User: The target is an AlpA family transcriptional regulator from Zoogloeaceae, possibly just one domain of it: MAGNAEIACPPPQHPHQTPRPERFIRVGEVSSMVGLGKTTIYKYVSTNAFPAPVAIGGNRVAWLESEVLNWMRERVAARQS

The starting binder is a 116-residue nanobody: QVQLVESGGGLVQPGGRLRLSCAASGFTSSILLMQWYRQSPGTERELVAAIIIADGDTDYGDSVKGRFTISRDNAKTTVYLEMNSLKPEDTATYYCSALLRGAEYWGRGTQVTVSS

Backbone model:
């Protein structure tokens, strides 16, 4: 007589789902990831249609990769079918 | 109160050079990007060059790559367009724009005419 108790498997408790470290990425890599030109990215930032970059020193700016990925997921979720 | 003022346009022979300036004043928040656009009569505006003010990264329209250079001054309130090897097809009104978070501003334009 086998025990058939269903074990409540803990859900994956990793909101990031992988041990991938966070990355700051420059506008060139952002452009490659999202398929938009650099100037279009900044135009979207200026209209609040894209995540704003953060200062990383020496007057340089970068984006947090996870925020760019989230923006991409939100665009997919908002498409009309 | 916010102003973008272009200068440096004029008449030049093919193969010549010009330097355009765009001075920004009256801005109370940081400018993210400054751009040069151009427009000839009967055509749509065309992106010429862009510079990210904070770090100096640049982008160019295909028709001007290798001939034009965008740059900024140390105070980051003026951008320049160095135009070399000018051709008759570069004849246009050149406009400066400044992009901020939530806003875009344009200058009145400066005329560049390349003609023999």
């Amino acid at each position: 007589m086998a025990g058939n108790a269903e074990i409540a498997c803990p859900p994956p408790q990793h909101p990031h789902q992988t041990p991938r470290p966070e990355r700051f990425i420059r506008v060139g890599e952002v452009s490659s990831m999202v398929g938009l030109g650099k100037t279009t990215i900044y135009k979207y930032v200026s209209t609040n249609a894209f995540p704003a970059p953060v200062a990383i020193g020496g007057n340089r700016v970068a984006w947090l990769e996870s925020e760019v990925l989230n923006w991409m997921r939100e665009r997919v979720a908002a498409r009309q079918s | 109160q916010v102003q973008l003022v272009e200068s440096g346009g004029g008449l030049v022979q093919p193969g010549g050079r010009l330097r355009l300036s765009c001075a920004a004043s009256g801005f109370t928040s940081s400018i993210l990007l400054m751009q040069w656009y151009r427009q000839s009569p009967g055509t749509e505006r065309e992106l010429v060059a862009a510079i990210i003010i904070a770090d100096g990264d640049t982008d160019y329209g295909d028709s001007v790559k290798g001939r034009f250079t965008i740059s900024r001054d140390n105070a980051k309130t003026t951008v320049y367009l160095e135009m070399n090897s000018l051709k008759p097809e570069d004849t246009a009104t050149y406009y400066c724009s400044a992009l901020l978070r939530g806003a875009e501003y344009w200058g009145r334009g400066t005329q560049v005419t390349v003609s023999s």

Where is the site?

Model: It centers on the target's helical stretch from K38 to T47, along with V27 in another helix, the loop residues N48, A52, P53, G58 and N59, and V61 in a strand. Numbering runs sequentially along each chain, without an antibody scheme. All the structures and binding changes here are computed predictions rather than measurements.

User: Taking the starting nanobody as the parent, what does L33I+G102S do?

Model: This mutant is predicted to weaken binding. It moves a side-chain branch in CDR1 and replaces a flexible glycine in CDR3, but neither parent nor mutant can be placed reliably on the target, so contacts offer no explanation.

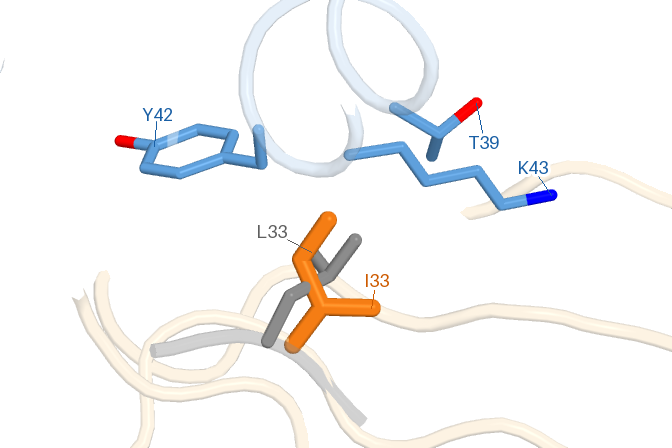
L33I near target T39, Y42 and K43, with the old side chain gray, the new one orange and target residues blue. These views use one predicted model apiece and draw its polar contacts as dashes; only those that persist from model to model count as bonds in the text.

User: What about A103N?

Model: Predicted binding stays about the same. The binding mode is uncertain with either alanine or the polar asparagine at this CDR3 position, and the parent stays.

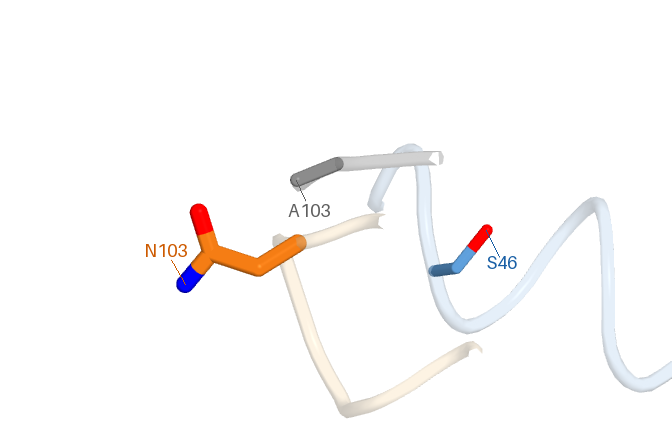
A103N beside target S46.

User: And L100Q, also in CDR3?

Model: Trading this hydrophobic side chain for a polar one makes little predicted difference. There is still no dependable pose to interpret, and the change is dropped.

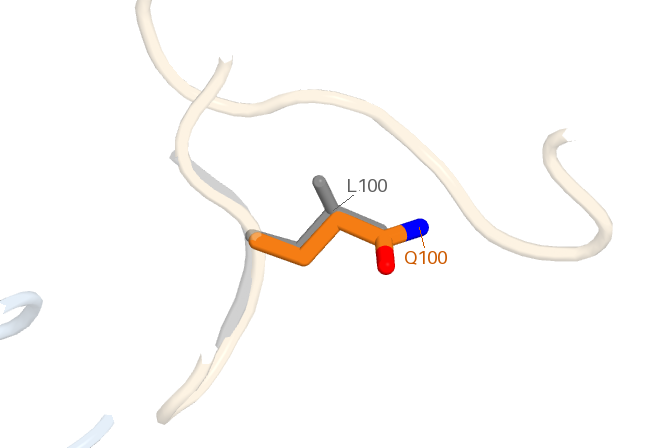
L100Q, with the old binder laid onto the new pose and no target residue near enough to draw.

User: What happens with A54E in CDR2?

Model: It is predicted to strengthen binding, and a well-defined pose emerges. The new glutamate forms a salt bridge with target R26 and rests against target R60. An acid beside these arginines plausibly helps orient the nanobody. This mutant becomes the parent.

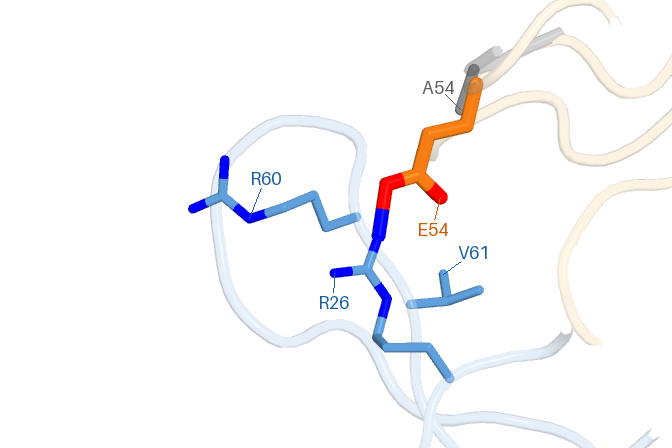
A54E with target R26, R60 and V61, the old binder laid onto the new pose.

User: How does L33M+D55E compare with that?

Model: The pair is predicted to strengthen binding and is carried forward. Binder L33 lies against target T39 and Y42, and the longer methionine also reaches K43. Binder D55 pairs with target K38, whereas E55 touches target V27 and takes over the R26 salt bridge from binder E54. Elsewhere, binder E54 meets target N59, binder D57 meets target K38, and binder G102 makes a backbone-to-backbone hydrogen bond with target V45. Neither change can be credited alone.

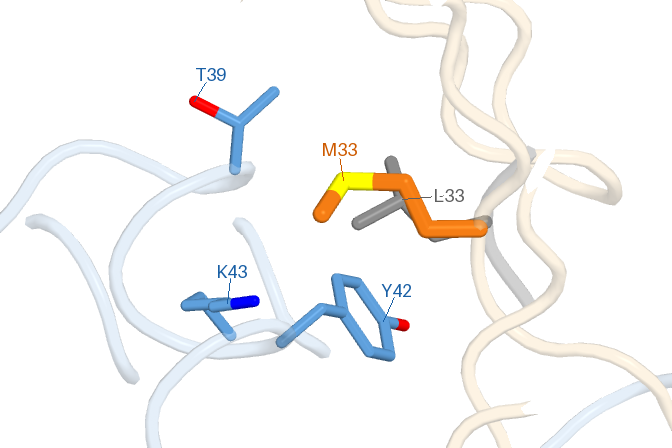
L33M with target T39, Y42 and K43.

User: What does L32A do in CDR1?

Model: It is predicted to weaken binding greatly, so the leucine stays. Binder L32 nestles among target Y42, V45 and V61, and with alanine the pose becomes unreliable. A methyl group is probably too small to cover this hydrophobic patch, which suggests that the leucine is an anchor.

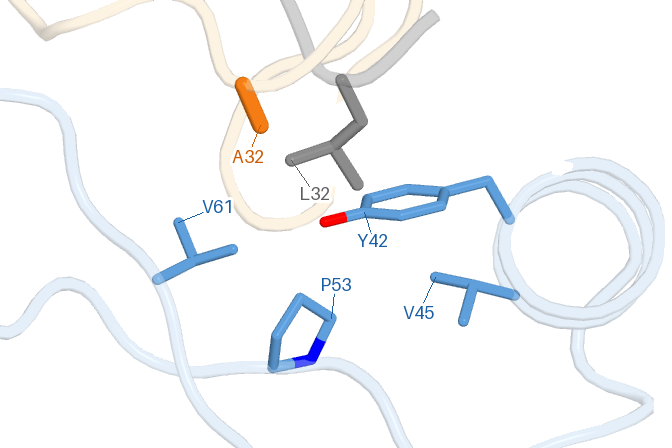
L32A with target Y42, V45, P53 and V61.

User: And S30R+L99G?

Model: This mutant is predicted to strengthen binding by a large margin and becomes the parent. Binder S30 only grazes target N59, while arginine hydrogen-bonds to its backbone and lies along both N59 and V61. In CDR3, L99 contacts target K43 and S46, but glycine merely brushes S46. Binder Y37 now hydrogen-bonds to target K43 and binder E104 to target S46. Binder L32 also reaches target P53, though binder E54 leaves target R60. Removing the leucine may let neighboring polar groups approach the helix, but its share cannot be separated from the arginine's.

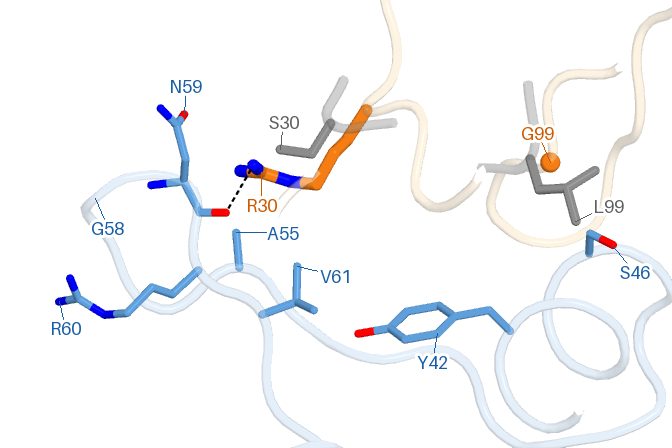
S30R and L99G with target Y42, S46, N59 and V61 among the surrounding residues.

User: What does A103N do in this parent?

Model: It leaves predicted binding essentially unchanged and is not kept. Both residues bond backbone to backbone with target S46, an interaction that needs no particular side chain. Binder E55 slips off target V27 at no evident cost.

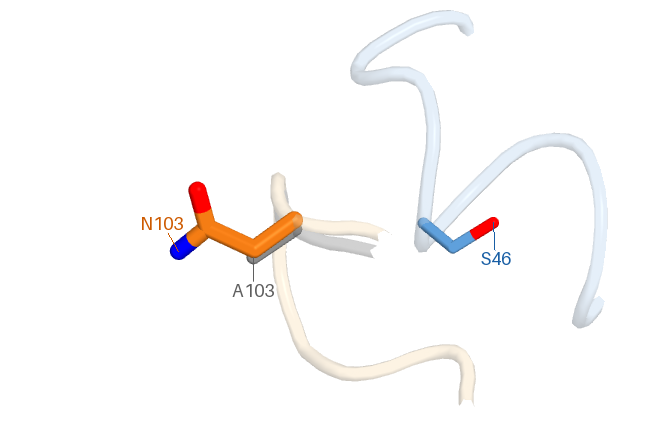
A103N and target S46.

User: How about R30V+I52Q?

Model: Together they are predicted to weaken binding sharply, and both are discarded. Valine cannot supply the arginine's hydrogen bond to target N59 and loses V61. In CDR2, I52 sits against target K38, T39 and Y42, while glutamine loses T39 and brings a polar amide to a spot that may prefer hydrocarbon. Either loss could matter. New contacts from binder E54 to target R60, and from binder R101 to target V45 and P53, do not compensate.

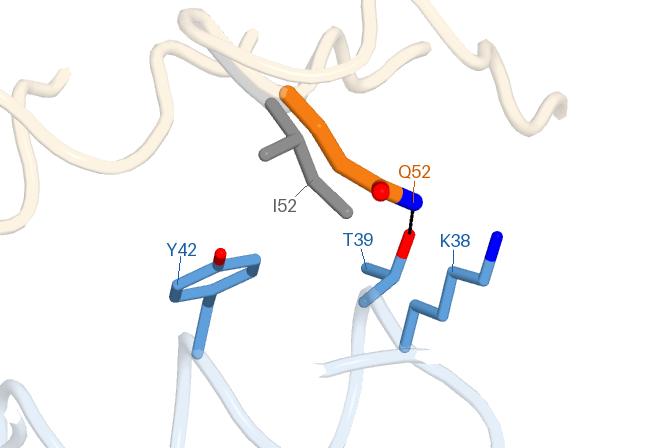
I52Q with target K38, T39 and Y42.

User: What about R101V in CDR3?

Model: Valine is predicted to strengthen binding, giving a new parent. The arginine contacts only target A52, whereas valine fits against V45, A52 and P53. That nonpolar surface probably suits a compact hydrophobic residue better than a long, charged one, even though binder L32 gives up target P53.

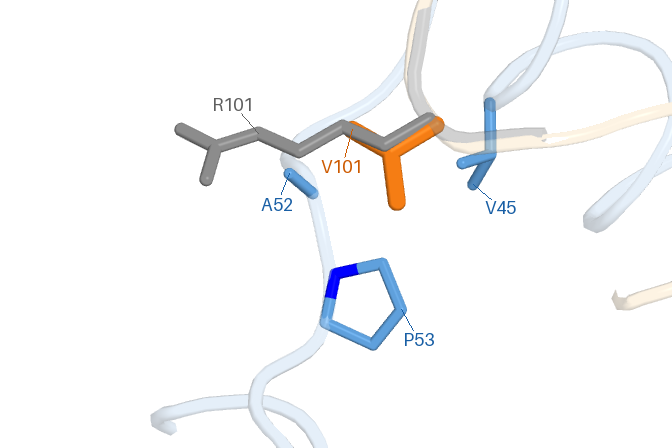
R101V with target V45, A52 and P53.

User: And Q35H+E55R?

Model: This mutant is predicted to weaken binding severely and is set aside. Binder Q35 only skims target K43, and binder E55 forms a salt bridge with target R26; neither replacement holds a steady contact. The pose shifts, separating binder L32 from target V61, and binder M33 and Y37 from target K43. Repulsion between the new arginine and target R26 and K38 is a plausible cause, though the histidine may contribute.

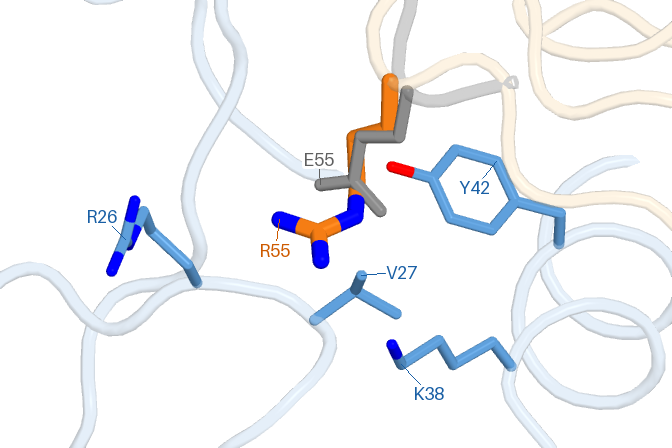
E55R with target R26, V27, K38 and Y42.

User: What does V101I do?

Model: Predicted binding holds about level, so valine remains. Isoleucine touches the same target residues, V45, A52 and P53, and its extra carbon apparently adds little.

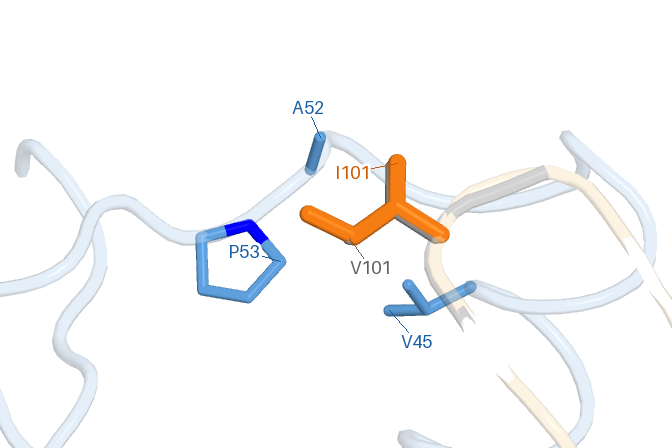
V101I with target V45, A52 and P53.

User: How does R30L+L100I fare?

Model: The combination is predicted to strengthen binding and becomes the parent. Leucine at binder position 30 stays against target N59 but gives up the arginine's hydrogen bond and its contact with V61. Binder L100 only grazes target V45 and S46, whereas I100 hydrogen-bonds through its backbone to S46, and the backbone of binder G102 gains a bond to target N48. Binder E104 moves from target S46 to K43. A better-seated CDR3 may outweigh the lost contacts, though the changes are not tested separately.

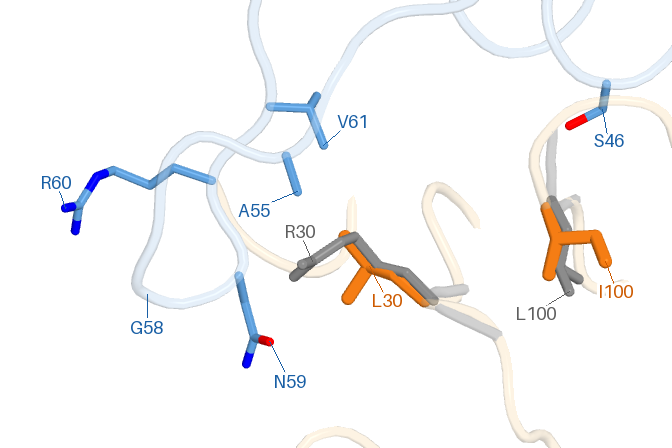
R30L and L100I with target S46, N59 and V61 among the nearby residues.

User: What about I100H+G102V?

Model: These are predicted to weaken binding substantially, and neither is kept. Histidine loses the backbone bond to target S46, and valine loses the glycine's bonds to target V45 and N48. Binder V101 leaves target V45 and P53, and binder A103 no longer bonds to target S46. The loop may need glycine's small size or backbone freedom to lie this close, but the histidine could also disturb it.

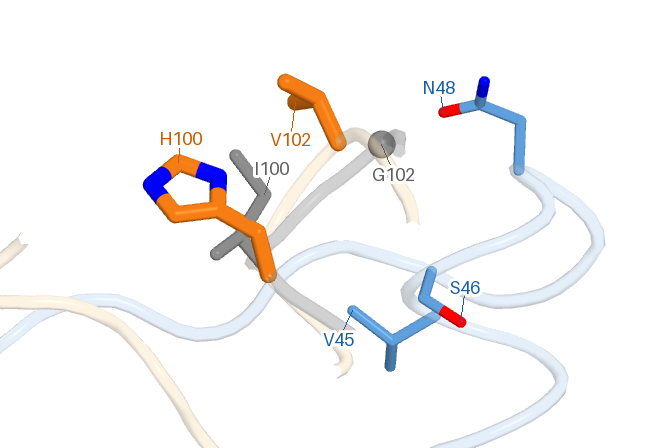
G102V and I100H with target V45, S46 and N48.

User: And D59E+G99T?

Model: The mutant is predicted to weaken binding, so the parent stands. Either acid at binder position 59 touches and hydrogen-bonds to target T39. Threonine reaches target Y42, where binder G99 only brushes target S46. However, the backbone bonds from binder I100 to target S46 and binder G102 to target N48 disappear, as does binder A50's contact with target T39. Added bulk at 99 may displace CDR3, although the longer acid could share the blame.

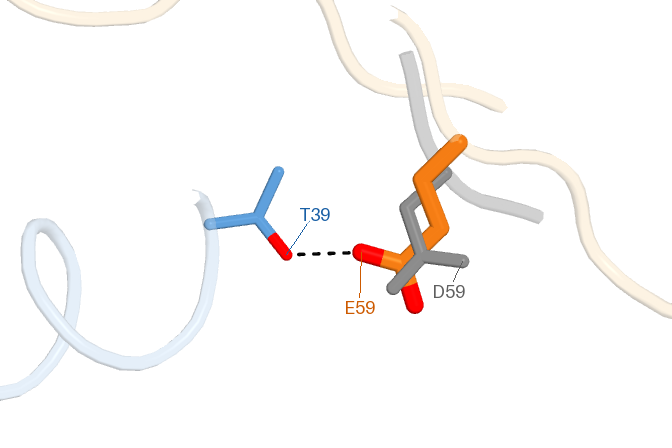
D59E with target T39.

User: What happens with L30I?

Model: There is no appreciable change in predicted binding, and leucine stays. Both isomers rest on target N59, so the branch position seems unimportant. Small adjustments elsewhere, such as binder L32 gaining target V45 and binder A50 losing target T39, bring no net benefit.

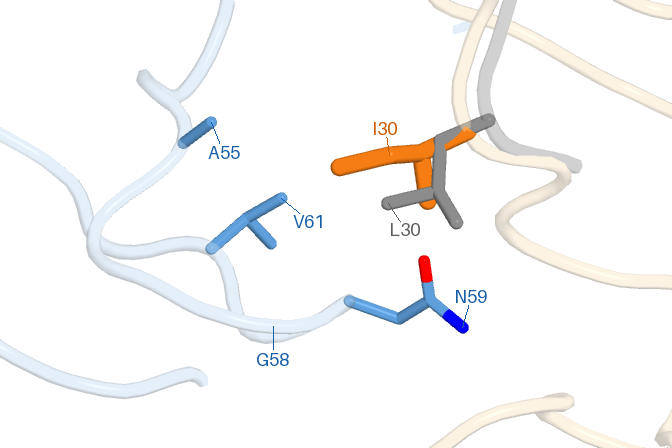
L30I with target A55, G58, N59 and V61.

User: How about E55D+A103D?

Model: Predicted binding is about the same, and the parent is retained. In this parent, binder E55 only grazes target V27 and Y42. Aspartate forms a salt bridge with target K38, and binder E54 regains one with target R26, while binder D103 keeps alanine's backbone bond to target S46. The contacts do not explain why the added bridges yield no gain.

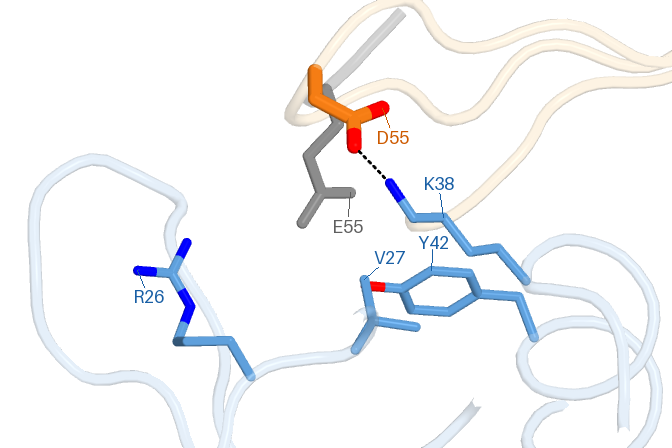
E55D with target R26, V27, K38 and Y42.

User: And D57E+I100G?

Model: This pair is predicted to weaken binding and is dropped. Either acid at binder position 57 forms a salt bridge with target K38, and G100 still bonds to target S46 through its backbone. Binder E54 gains a bridge to target R26 and a hydrogen bond to the backbone of target V61, and binder E55 pairs with target K38. Yet binder L30, A50 and V101 lose target N59, T39 and P53, respectively. The lost packing, perhaps with a floppier CDR3, may outweigh the polar gains.

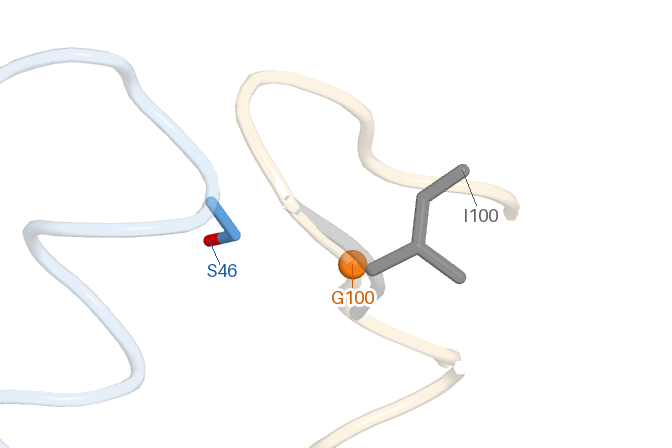
I100G with target S46.

User: Which design is best overall?

Model: The parent established by R30L+L100I. Relative to the start it carries S30L+L33M+A54E+D55E+L99G+L100I+R101V, has a confidently modelled interface, and is predicted to bind far more strongly.

Its sequence is: QVQLVESGGGLVQPGGRLRLSCAASGFTSLILMMQWYRQSPGTERELVAAIIIEEGDTDYGDSVKGRFTISRDNAKTTVYLEMNSLKPEDTATYYCSAGIVGAEYWGRGTQVTVSS

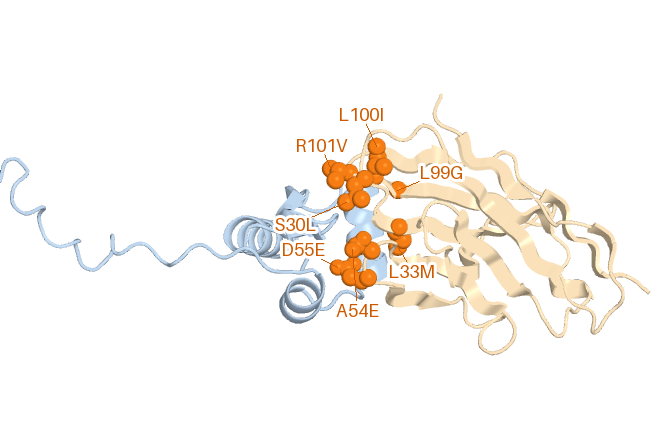
The whole complex, with the target pale blue, the binder pale orange and side chains that differ from the start as orange spheres.

User: What does this target want from a binder?

Model: The predictions favor hydrophobic cover around its helix. Binder L32 lies on target Y42 and V61, binder M33 and I52 flank target T39 and Y42, and valine or isoleucine at binder 101 covers target V45 and P53. At binder 30, leucine and isoleucine serve equally against target N59.

They also favor a close-lying CDR3, whose backbone at 100, 102 and 103 bonds to target V45, S46 and N48. Glycines at 99 and 102 and isoleucine at 100 accompany that fit, while 103 tolerates alanine, asparagine or aspartate.

Acids suit the target's basic residues. Binder E54 first brings a defined pose, binder D57 pairs with target K38, and binder E104 pairs with target K43. Binder Y37 and D59 add hydrogen bonds to target K43 and T39, respectively.

The clearest things to avoid are shrinking binder L32 to alanine and keeping arginine at 101. Paired changes also caution against a positive charge at 55, a polar residue at 52 and bulk at 99 or 102. Extra salt bridges bring no assured gain in predicted binding, especially when packing is lost along the way.